The target is a tail fiber protein: MASILAPGNTAATSTDVVLAAGETATLGVYSAADGQLAGTMRFLVLMATPGADNVVADLTNHNRAVTVAGPGTFRVKRLASDGTAFGVFSEV

The starting antibody Fv, numbered sequentially along each chain: VH: EVQLVQSGAEVKKPGSSVKVSCKASGYTFTNYKMHWVRQAPGQGLEWIGEIIPISGKTKYNQKFKDRATLTVDKSTSTAYMELSSLRSEDTAVYYCARFGKRSGIGGFDVWGQGTLVTVSS VL: DIQMTQSPSSVSASVGDRVTITCKASQSIGFFYAWYQQKPGKSPKLLIYKANNLHSGVPSRFSDSGSGTDFTLTISSLQPEDFATYFCQQLWDKPYTFGGGTKVEIK

Backbone model:
Amino acid sequence: MASILAPGNTAATSTDVVLAAGETATLGVYSAADGQLAGTMRFLVLMATPGADNVVADLTNHNRAVTVAGPGTFRVKRLASDGTAFGVFSEV
Amino acid sequence: EVQLVQSGAEVKKPGSSVKVSCKASGYTFTNYKMHWVRQAPGQGLEWIGEIIPISGKTKYNQKFKDRATLTVDKSTSTAYMELSSLRSEDTAVYYCARFGKRSGIGGFDVWGQGTLVTVSS
Amino acid sequence: DIQMTQSPSSVSASVGDRVTITCKASQSIGFFYAWYQQKPGKSPKLLIYKANNLHSGVPSRFSDSGSGTDFTLTISSLQPEDFATYFCQQLWDKPYTFGGGTKVEIK
């Protein structure tokens, strides 16, 4: 594992996860303390494309991790909330 | 049947190198990370490093980064671990182990049988 | 590096006994750990991964519990085939470190 976004509840974007063809990564949320994602907290899994980032998944209390496949550049955007601080991990 | 079959035991002199092979069968070799772990006699387990077969990307335990080299041959589904500048403290059983990420398993789900490397003068 | 402190180093037990083995991580590792069983002369065998997920073919008498740094493997009723050495491993941060092992021996 590696942390790509430190725990927090403010808007922020992770560092990039760059995957070669045939590589996969699991992207998920973690916290230093037990807790649930607040109903307003969302994590958007983005794939970089020319001119835009495209939402390819989101992370929620019911779907705390997703697997993405290369080739591509992926990043995770946390939207602000007032709940428990959550970060993002990657496993390539 | 998923298997990892390792090369046979080796006796080496201090200062030499050893290269242990790990042949995979029964699964798509390029879909899973390969890890290397050693166990000195009567001791615990020590992680050496990992390799991603599709890209050849590696990560090493800092303890070994100047002496260990992990490689793969995708055409034969074989992983290799080479350890140089051998010392008597390197006497151990060396294991390859698959990380079960693709099957949803978060651990080393398949292990080779182990290769005893003995370093003595 | 994350240290994994495993205790006890050995335990003598009888068939049918409840056995508990503990691991303590030097920092929070969440759910990112595994337990292994190793019999003499054999390679380790995965028992439990990601907090109480039993690997295929592992009997239900094996379970674990944990709280981010402290983890316990429980064998609810020890069987003859359970006499072995057990290791925990953290999988959160590299290098992936193991506990020192717990040898479960026949009394």
């Amino acid at each position: 594992m590696a942390s790509i976004l430190a725990p927090g509840n403010t808007a922020a974007t992770s560092t990039d996860v760059v995957l070669a063809a045939g590589e996969t990564a699991t992207l998920g949320v973690y916290s230093a303390a037990d807790g649930q994602l607040a109903g307003t907290m969302r994590f958007l899994v983005l794939m970089a494309t020319p001119g835009a980032d495209n939402v390819v998944a989101d992370l929620t209390n019911h779907n705390r991790a997703v697997t993405v496949a290369g080739p591509g550049t992926f990043r995770v955007k946390r939207l602000a909330s007032d709940g428990t601080a959550f970060g993002v991990f990657s496993e390539v | 049947e998923v298997q990892l079959v390792q090369s046979g035991a080796e006796v080496k002199k201090p200062g030499s190198s050893v290269k242990v092979s790990c042949k995979a069968s029964g699964y798509t070799f390029t879909n899973y990370k390969m890890h290397w772990v050693r166990q000195a006699p009567g001791q615990g387990l020590e992680w050496i490093g990992e390799i991603i077969p599709i890209s050849g990307k590696t990560k090493y335990n800092q303890k070994f980064k100047d002496r260990a080299t992990l490689t793969v041959d995708k055409s034969t589904s074989t992983a290799y671990m080479e350890l140089s500048s051998l010392r008597s403290e390197d006497t151990a059983v060396y294991y390859c182990a698959r990380f079960g990420k693709r099957s949803g398993i978060g651990g080393f789900d398949v292990w080779g049988q182990g290769t005893l490397v003995t370093v003595s003068s | 590096d994350i240290q994994m402190t495993q205790s006890p180093s050995s335990v003598s037990a009888s068939v049918g006994d409840r056995v508990t083995i503990t691991c303590k991580a030097s920092q929070s590792i969440g759910f990112f750990y595994a337990w292994y069983q190793q019999k003499p002369g054999k390679s380790p065998k995965l028992l439990i991964y990601k907090a109480n997920n039993l690997h295929s073919g592992v009997p239900s008498r094996f379970s674990d519990s944990g709280s981010g740094t402290d983890f316990t493997l429980t064998i609810s009723s020890l069987q003859p085939e359970d006499f072995a050495t057990y290791f925990c491993q953290q999988l959160w941060d590299k290098p992936y470190t193991f506990g020192g092992g717990t040898k479960v021996e026949i009394k």

Every structure and binding outcome here comes from prediction, and none from measurement.

The first trial is VH K101Y + VL N53K + VL W92F. VH Lys101 hydrogen-bonds to target Thr24, VL Asn53 has no steady contact, and VL Trp92 rests against target Met1, Tyr30 and Phe89. Gain, loss or no change? A large predicted loss. No reliable pose emerges; lost hydrogen bonds or the smaller VL ring could be responsible.

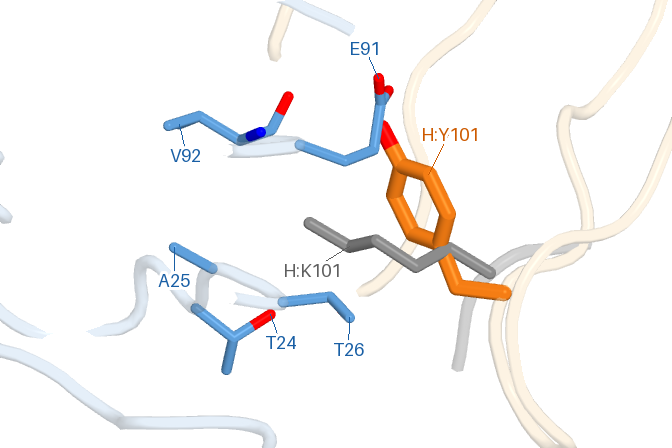
VH K101Y on the earlier pose near target Thr24 and Glu91, with the old side chain gray, the new orange and target residues blue. These views use one predicted model apiece and draw its polar contacts as dashes; the text counts only contacts that most of the models share.

VH Phe99, in CDR-H3, only grazes target Glu91. Does the VH F99N variant hold on more tightly? Seemingly not; its predicted grip loosens sharply, with no settled pose. So light a contact hardly explains this, though the ring may support the loop.

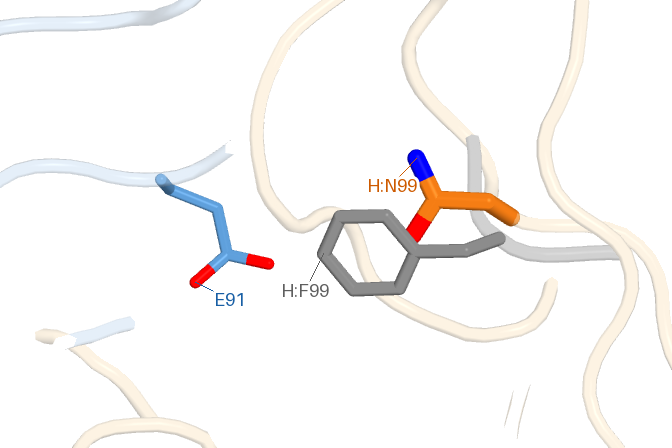
VH F99N beside target Glu91.

VH Lys57, in CDR-H2, lies against target Glu23 and forms a salt bridge with it. Could VH K57R give a tighter hold? Yes, a tighter predicted hold, and this becomes the working design. Arginine keeps the bridge and adds a hydrogen bond to the backbone of target Val18, probably because its broad guanidinium group can reach both partners.

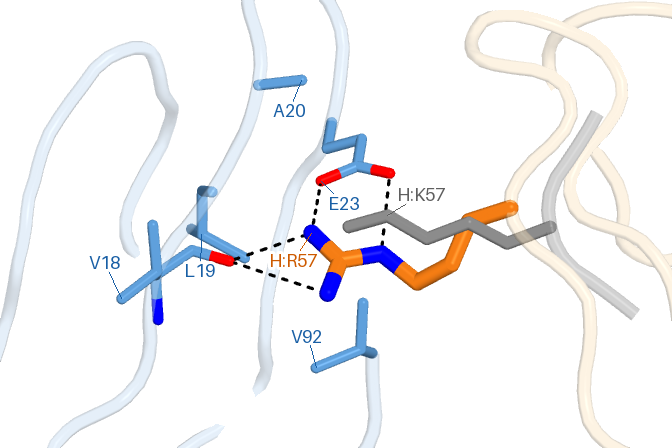
VH K57R with target Val18 and Glu23.

VH Ile52 touches target Val92, and VH Ile54 covers target Gly22 and Glu23. Would VH I52M + VH I54H disrupt binding? Yes, predicted binding is badly disrupted. No convincing pose remains, suggesting that at least one of these branched, nonpolar side chains matters to the fit.

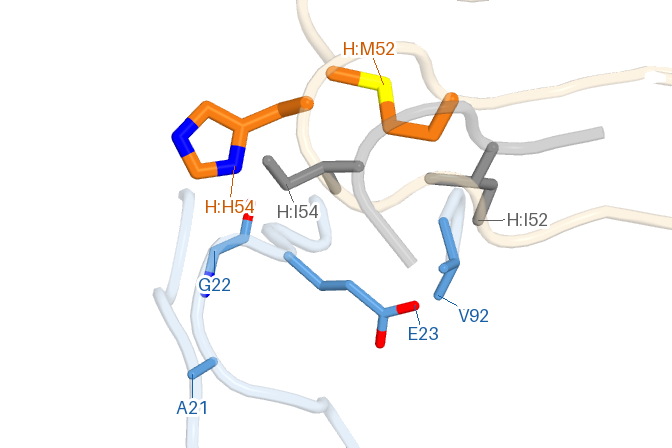
VH I52M + VH I54H near target Gly22, Glu23 and Val92.

VH I54H + VL K94F changes that same neighbor of target Gly22 and Glu23, along with a lysine that brushes target Met1. Is binding lost? Yes, predicted binding declines steeply, again without a reliable pose. Suspicion falls on the shared histidine, although neither trial isolates it.

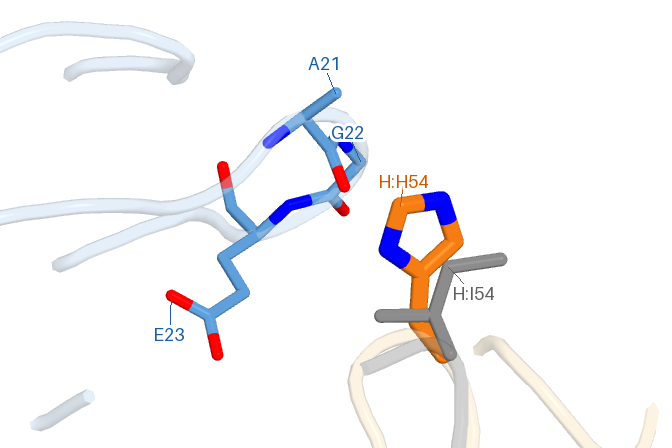
VH I54H on the earlier pose, by target Ala21, Gly22 and Glu23.

VH Ser55 touches and hydrogen-bonds to target Glu23, while VL Asp93 skims target Met1. Gain, loss or no change from VH S55G + VL D93Y? A large computed loss. The glycine has no steady contact and the tyrosine only brushes target Met1 and Ser3. VH Phe99 settles against target Glu91, but that apparently cannot replace the serine's hydrogen bond.

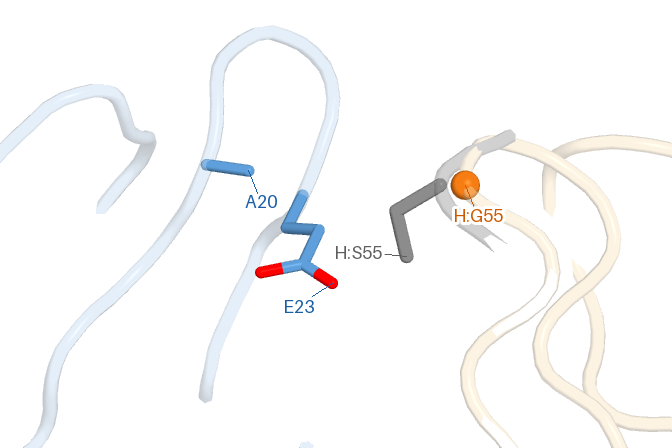
VH S55G near target Ala20 and Glu23.

VL Phe32, in CDR-L1, sits against target Met1 and Phe89. Does the VL F32L variant grip more tightly? Seemingly not; its modelled grip is far looser, and no clear pose forms. Leucine is also hydrophobic, so the ring's size and flat face probably matter.

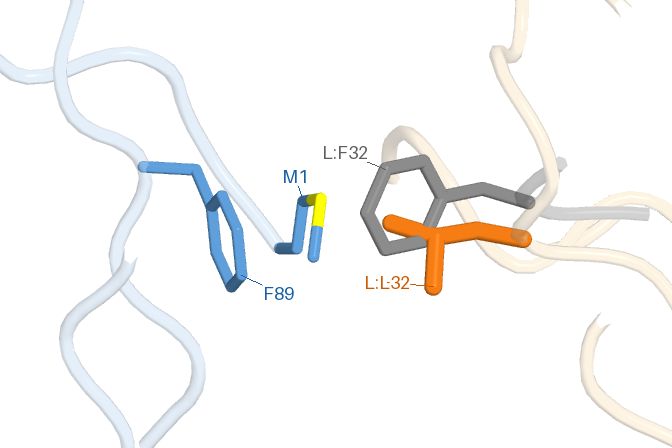
VL F32L with target Met1 and Phe89.

Next comes VH I52V + VH R57S + VH G104Y. The isoleucine touches target Val92, the arginine engages target Val18 and Glu23, and the glycine grazes target Thr26 and Glu91. Could these mutations tighten the hold? No, the predicted hold is far looser. With no dependable pose, a missing salt bridge and crowding by tyrosine are both plausible causes.

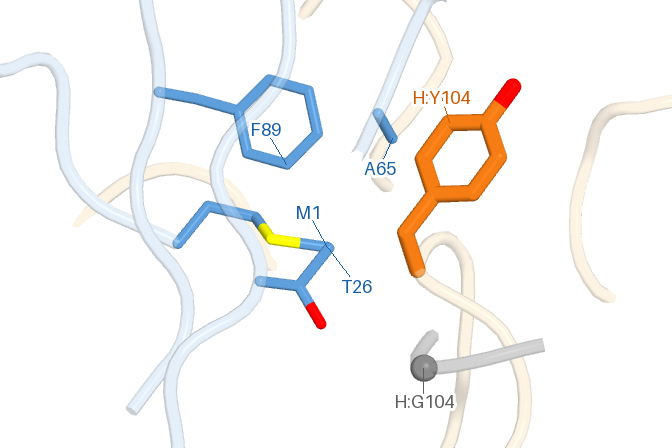
VH G104Y among target Met1, Thr26 and Phe89.

In the working design, neither VH Lys101 nor VL Gly30 has a steady target contact. Would VH K101R + VL G30F disrupt binding? No, it enhances predicted binding, and both mutations are kept. VH Arg101 hydrogen-bonds to target Thr24 and forms a salt bridge with target Glu91, while VL Phe30 covers target Tyr30, Ser31 and Ala32. Elsewhere, VH Phe99 meets target Glu91, and VL Leu91 gains a backbone-to-backbone hydrogen bond with target Met1. Arginine's reach and the added aromatic surface may both contribute.

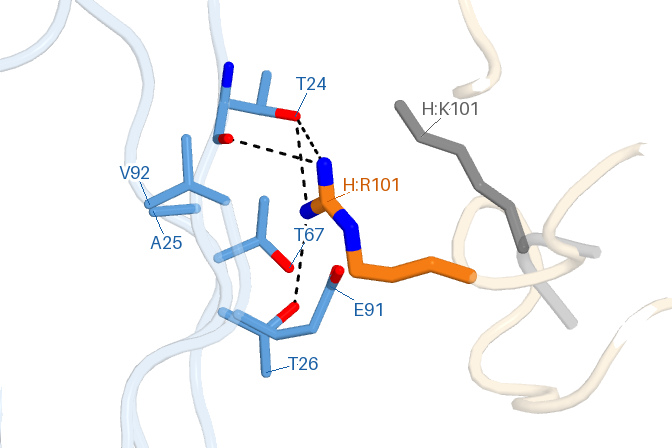
VH K101R near target Thr24 and Glu91.

VH Met34 has no steady contact, VH Ile52 touches target Val92, and VL Trp92 spans target Met1, Ser3, Tyr30 and Phe89. Is binding lost with VH M34L + VH I52Y + VL W92F? Yes, predicted binding falls sharply. VH Tyr52 adds contacts with target Glu23 and Thr24, but VL Phe92 lets go of target Met1 and Phe89. Both salt bridges to target Glu91 and the VL Leu91 backbone bond also vanish, perhaps because the smaller ring lets the interface shift.

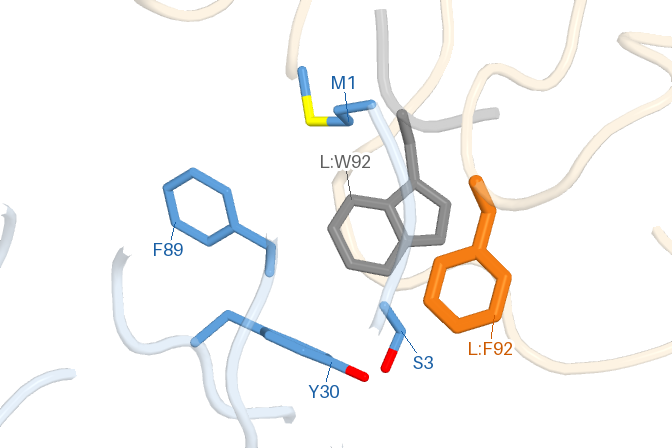
VL W92F with target Met1, Ser3, Tyr30 and Phe89.

VH R101Y replaces the arginine that engages target Thr24 and Glu91. Gain, loss or no change? Essentially no predicted change, so arginine stays. Tyrosine lies against target Met1, Thr26 and Glu91, and this packing seems to offset the lost polar bonds.

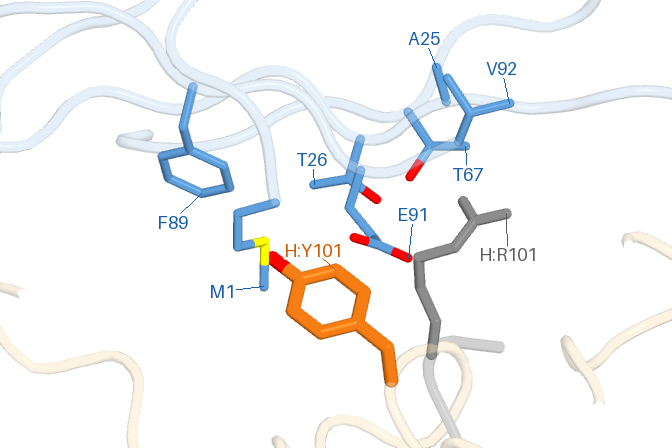
VH R101Y near target Met1, Thr26 and Glu91.

VH R101D + VL W92Y + VL D93F alters that same arginine, the tryptophan over target Met1 and Phe89, and the aspartate skimming target Met1. Does this variant hold on more tightly? Seemingly not; its computed grip loosens greatly, leaving no trustworthy pose. The new aspartate may repel target Glu91, and losing tryptophan may compound the damage.

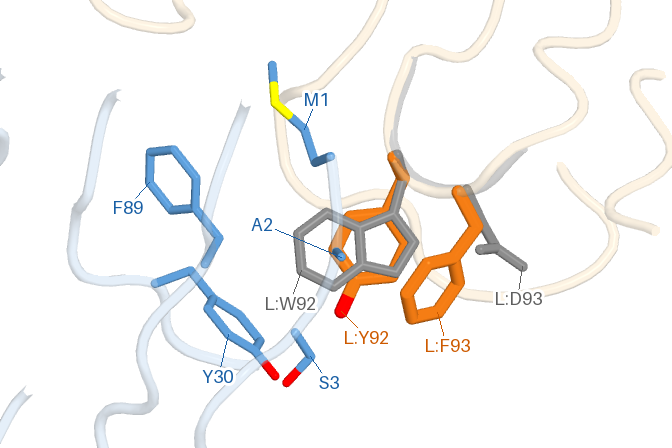
VL W92Y + VL D93F on the earlier pose, by target Met1, Tyr30 and Phe89.

VH Arg101 bonds to target Thr24 and Glu91, and VL Leu91 to the backbone of target Met1. Could VH R101S + VL L91D give a tighter hold? No, a looser one is predicted. The serine only grazes target Glu91, and the aspartate target Met1. Serine is probably too short, while the new charge may displace the CDR-L3 backbone.

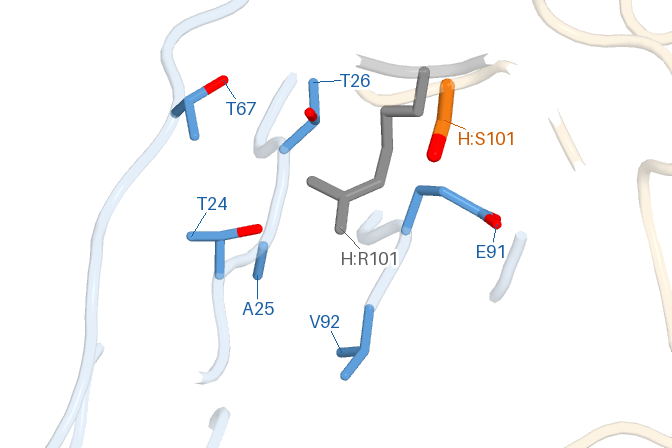
VH R101S near target Thr24 and Glu91.

VH Lys33 forms a salt bridge with target Glu91 and hydrogen-bonds to the backbone of target Val92. VH Ile54 covers target Gly22 and Glu23, and VL Trp92 the patch around target Met1. Would VH K33W + VH I54S + VL W92M disrupt binding? Yes, severely, in the prediction. No firm pose survives, and with charge pairing and packing changed together, the blame cannot be divided.

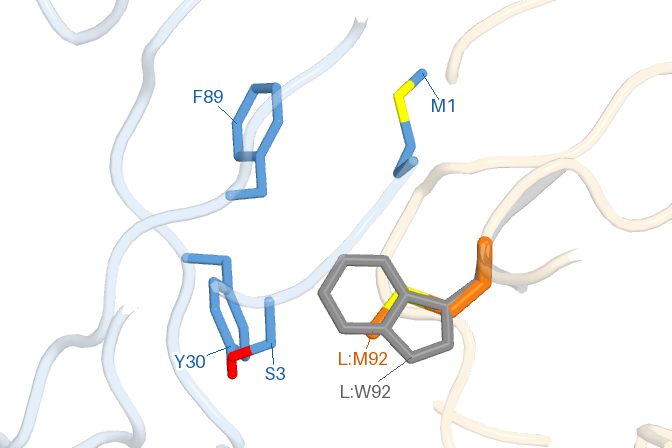
VL W92M on the earlier pose, with target Met1, Tyr30 and Phe89.

VH Ile52 touches target Val92, VH Gly106 has no steady contact, and VL Asp93 brushes target Met1. Is binding lost with VH I52Y + VH G106Y + VL D93N? No, predicted binding is gained, and all three join the working design. VH Tyr52 lies against target Glu23 and Val92 and hydrogen-bonds to the backbone of target Thr24. VH Tyr106 rests on target Met1, which VL Asn93 still only brushes. VH Arg101 loses its salt bridge but meets target Ala25, and VL Tyr96 hydrogen-bonds to target Glu91. The rings plausibly fill spare space, and the earlier loss involving VH I52Y likely came from its companions.

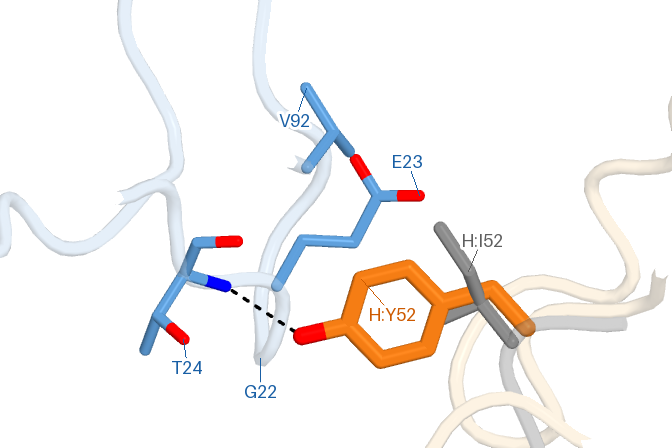
VH I52Y with target Glu23, Thr24 and Val92.

VH Ser55 hydrogen-bonds to target Glu23, and VL Leu91 to target Met1. Gain, loss or no change from VH S55F + VL L91W? A large predicted loss. No reliable pose appears; either bulky ring could crowd a close hydrogen-bonding contact.

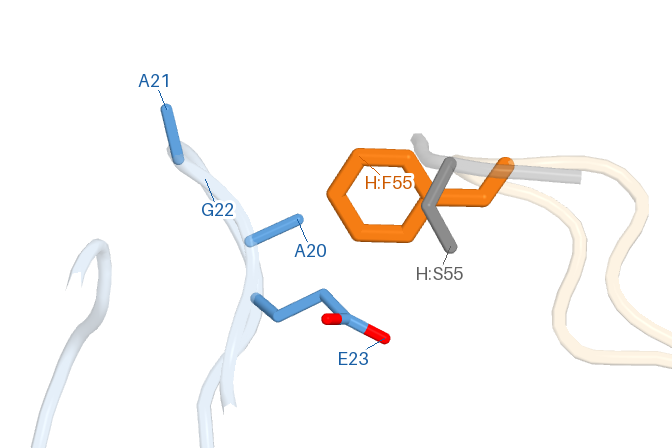
VH S55F beside target Ala20 through Glu23.

VH Tyr52 contacts target Glu23, Thr24 and Val92; VH Arg101 now hydrogen-bonds to target Thr24, Thr26 and Glu91; and VH Arg102 grazes target Thr24. Does the VH Y52R + VH R101Y + VH R102T variant hold more tightly? Seemingly not; its predicted grip is much weaker. VH Arg52 preserves the old contacts, but VH Tyr101 hydrogen-bonds only to target Thr26 and VH Thr102 has no steady partner. Although VH Tyr106 gains a bond to target Glu91, VL Tyr96 loses its own, and the VL Leu91 backbone bond breaks. This thinner network may explain the decline.

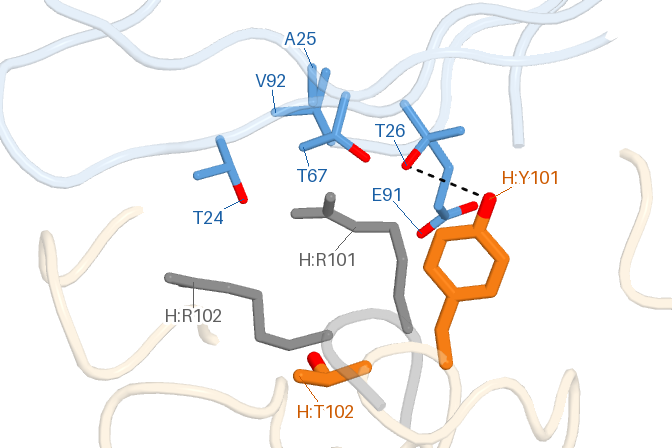
VH R101Y + VH R102T near target Thr24, Thr26 and Glu91.

VH Arg57 links the backbone of target Val18 with the charge of target Glu23. Could VH R57Q tighten the hold? No, the modelled hold is far looser. Glutamine scarcely reaches target Glu23, and a new bond from VH Tyr52 to target Thr24 does not compensate. Positive charge and length both appear to count here.

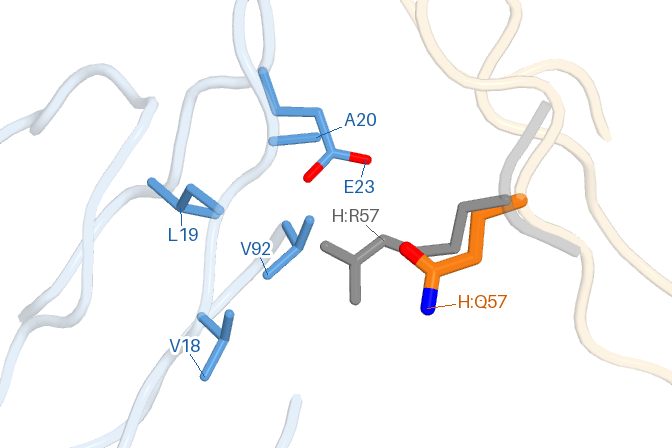
VH R57Q with target Val18 and Glu23.

The best design carries VH I52Y + VH K57R + VH K101R + VH G106Y + VL G30F + VL D93N. It is predicted to bind far better than the start, with moderate confidence in the modelled interface.

Its sequence: VH: EVQLVQSGAEVKKPGSSVKVSCKASGYTFTNYKMHWVRQAPGQGLEWIGEIYPISGRTKYNQKFKDRATLTVDKSTSTAYMELSSLRSEDTAVYYCARFGRRSGIYGFDVWGQGTLVTVSS VL: DIQMTQSPSSVSASVGDRVTITCKASQSIFFFYAWYQQKPGKSPKLLIYKANNLHSGVPSRFSDSGSGTDFTLTISSLQPEDFATYFCQQLWNKPYTFGGGTKVEIK

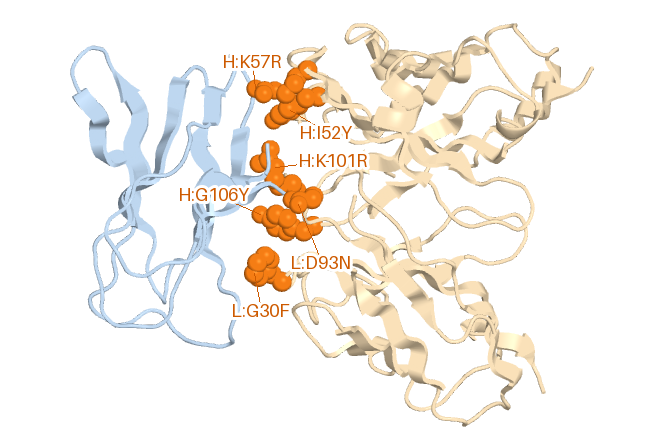
The final complex, target pale blue and binder pale orange, with side chains that differ from the start as orange spheres.

What, then, does this target want? Around target Glu23 and Glu91, the predictions favor positive charge and hydrogen bonds: most clearly VH Arg57, alongside VH Lys33 and a small VH Ser55. VH position 101 suits arginine, and tolerates tyrosine in at least one setting. VH Tyr52 and VH Ile54 supply the neighboring packing, and VH Phe99 is worth keeping.

Around target Met1, Tyr30 and Phe89, they favor aromatic side chains at VL Phe30, VL Phe32, VL Trp92 and VH Tyr106, with hydrogen bonds from VL Leu91 and VL Tyr96. Single mutations argue against glutamine at VH 57, asparagine at VH 99 and leucine at VL 32. Combined mutations argue, less certainly, against shrinking VL Trp92, placing acids at VH 101 or VL 91, and forcing large rings into VH 55 or VL 91.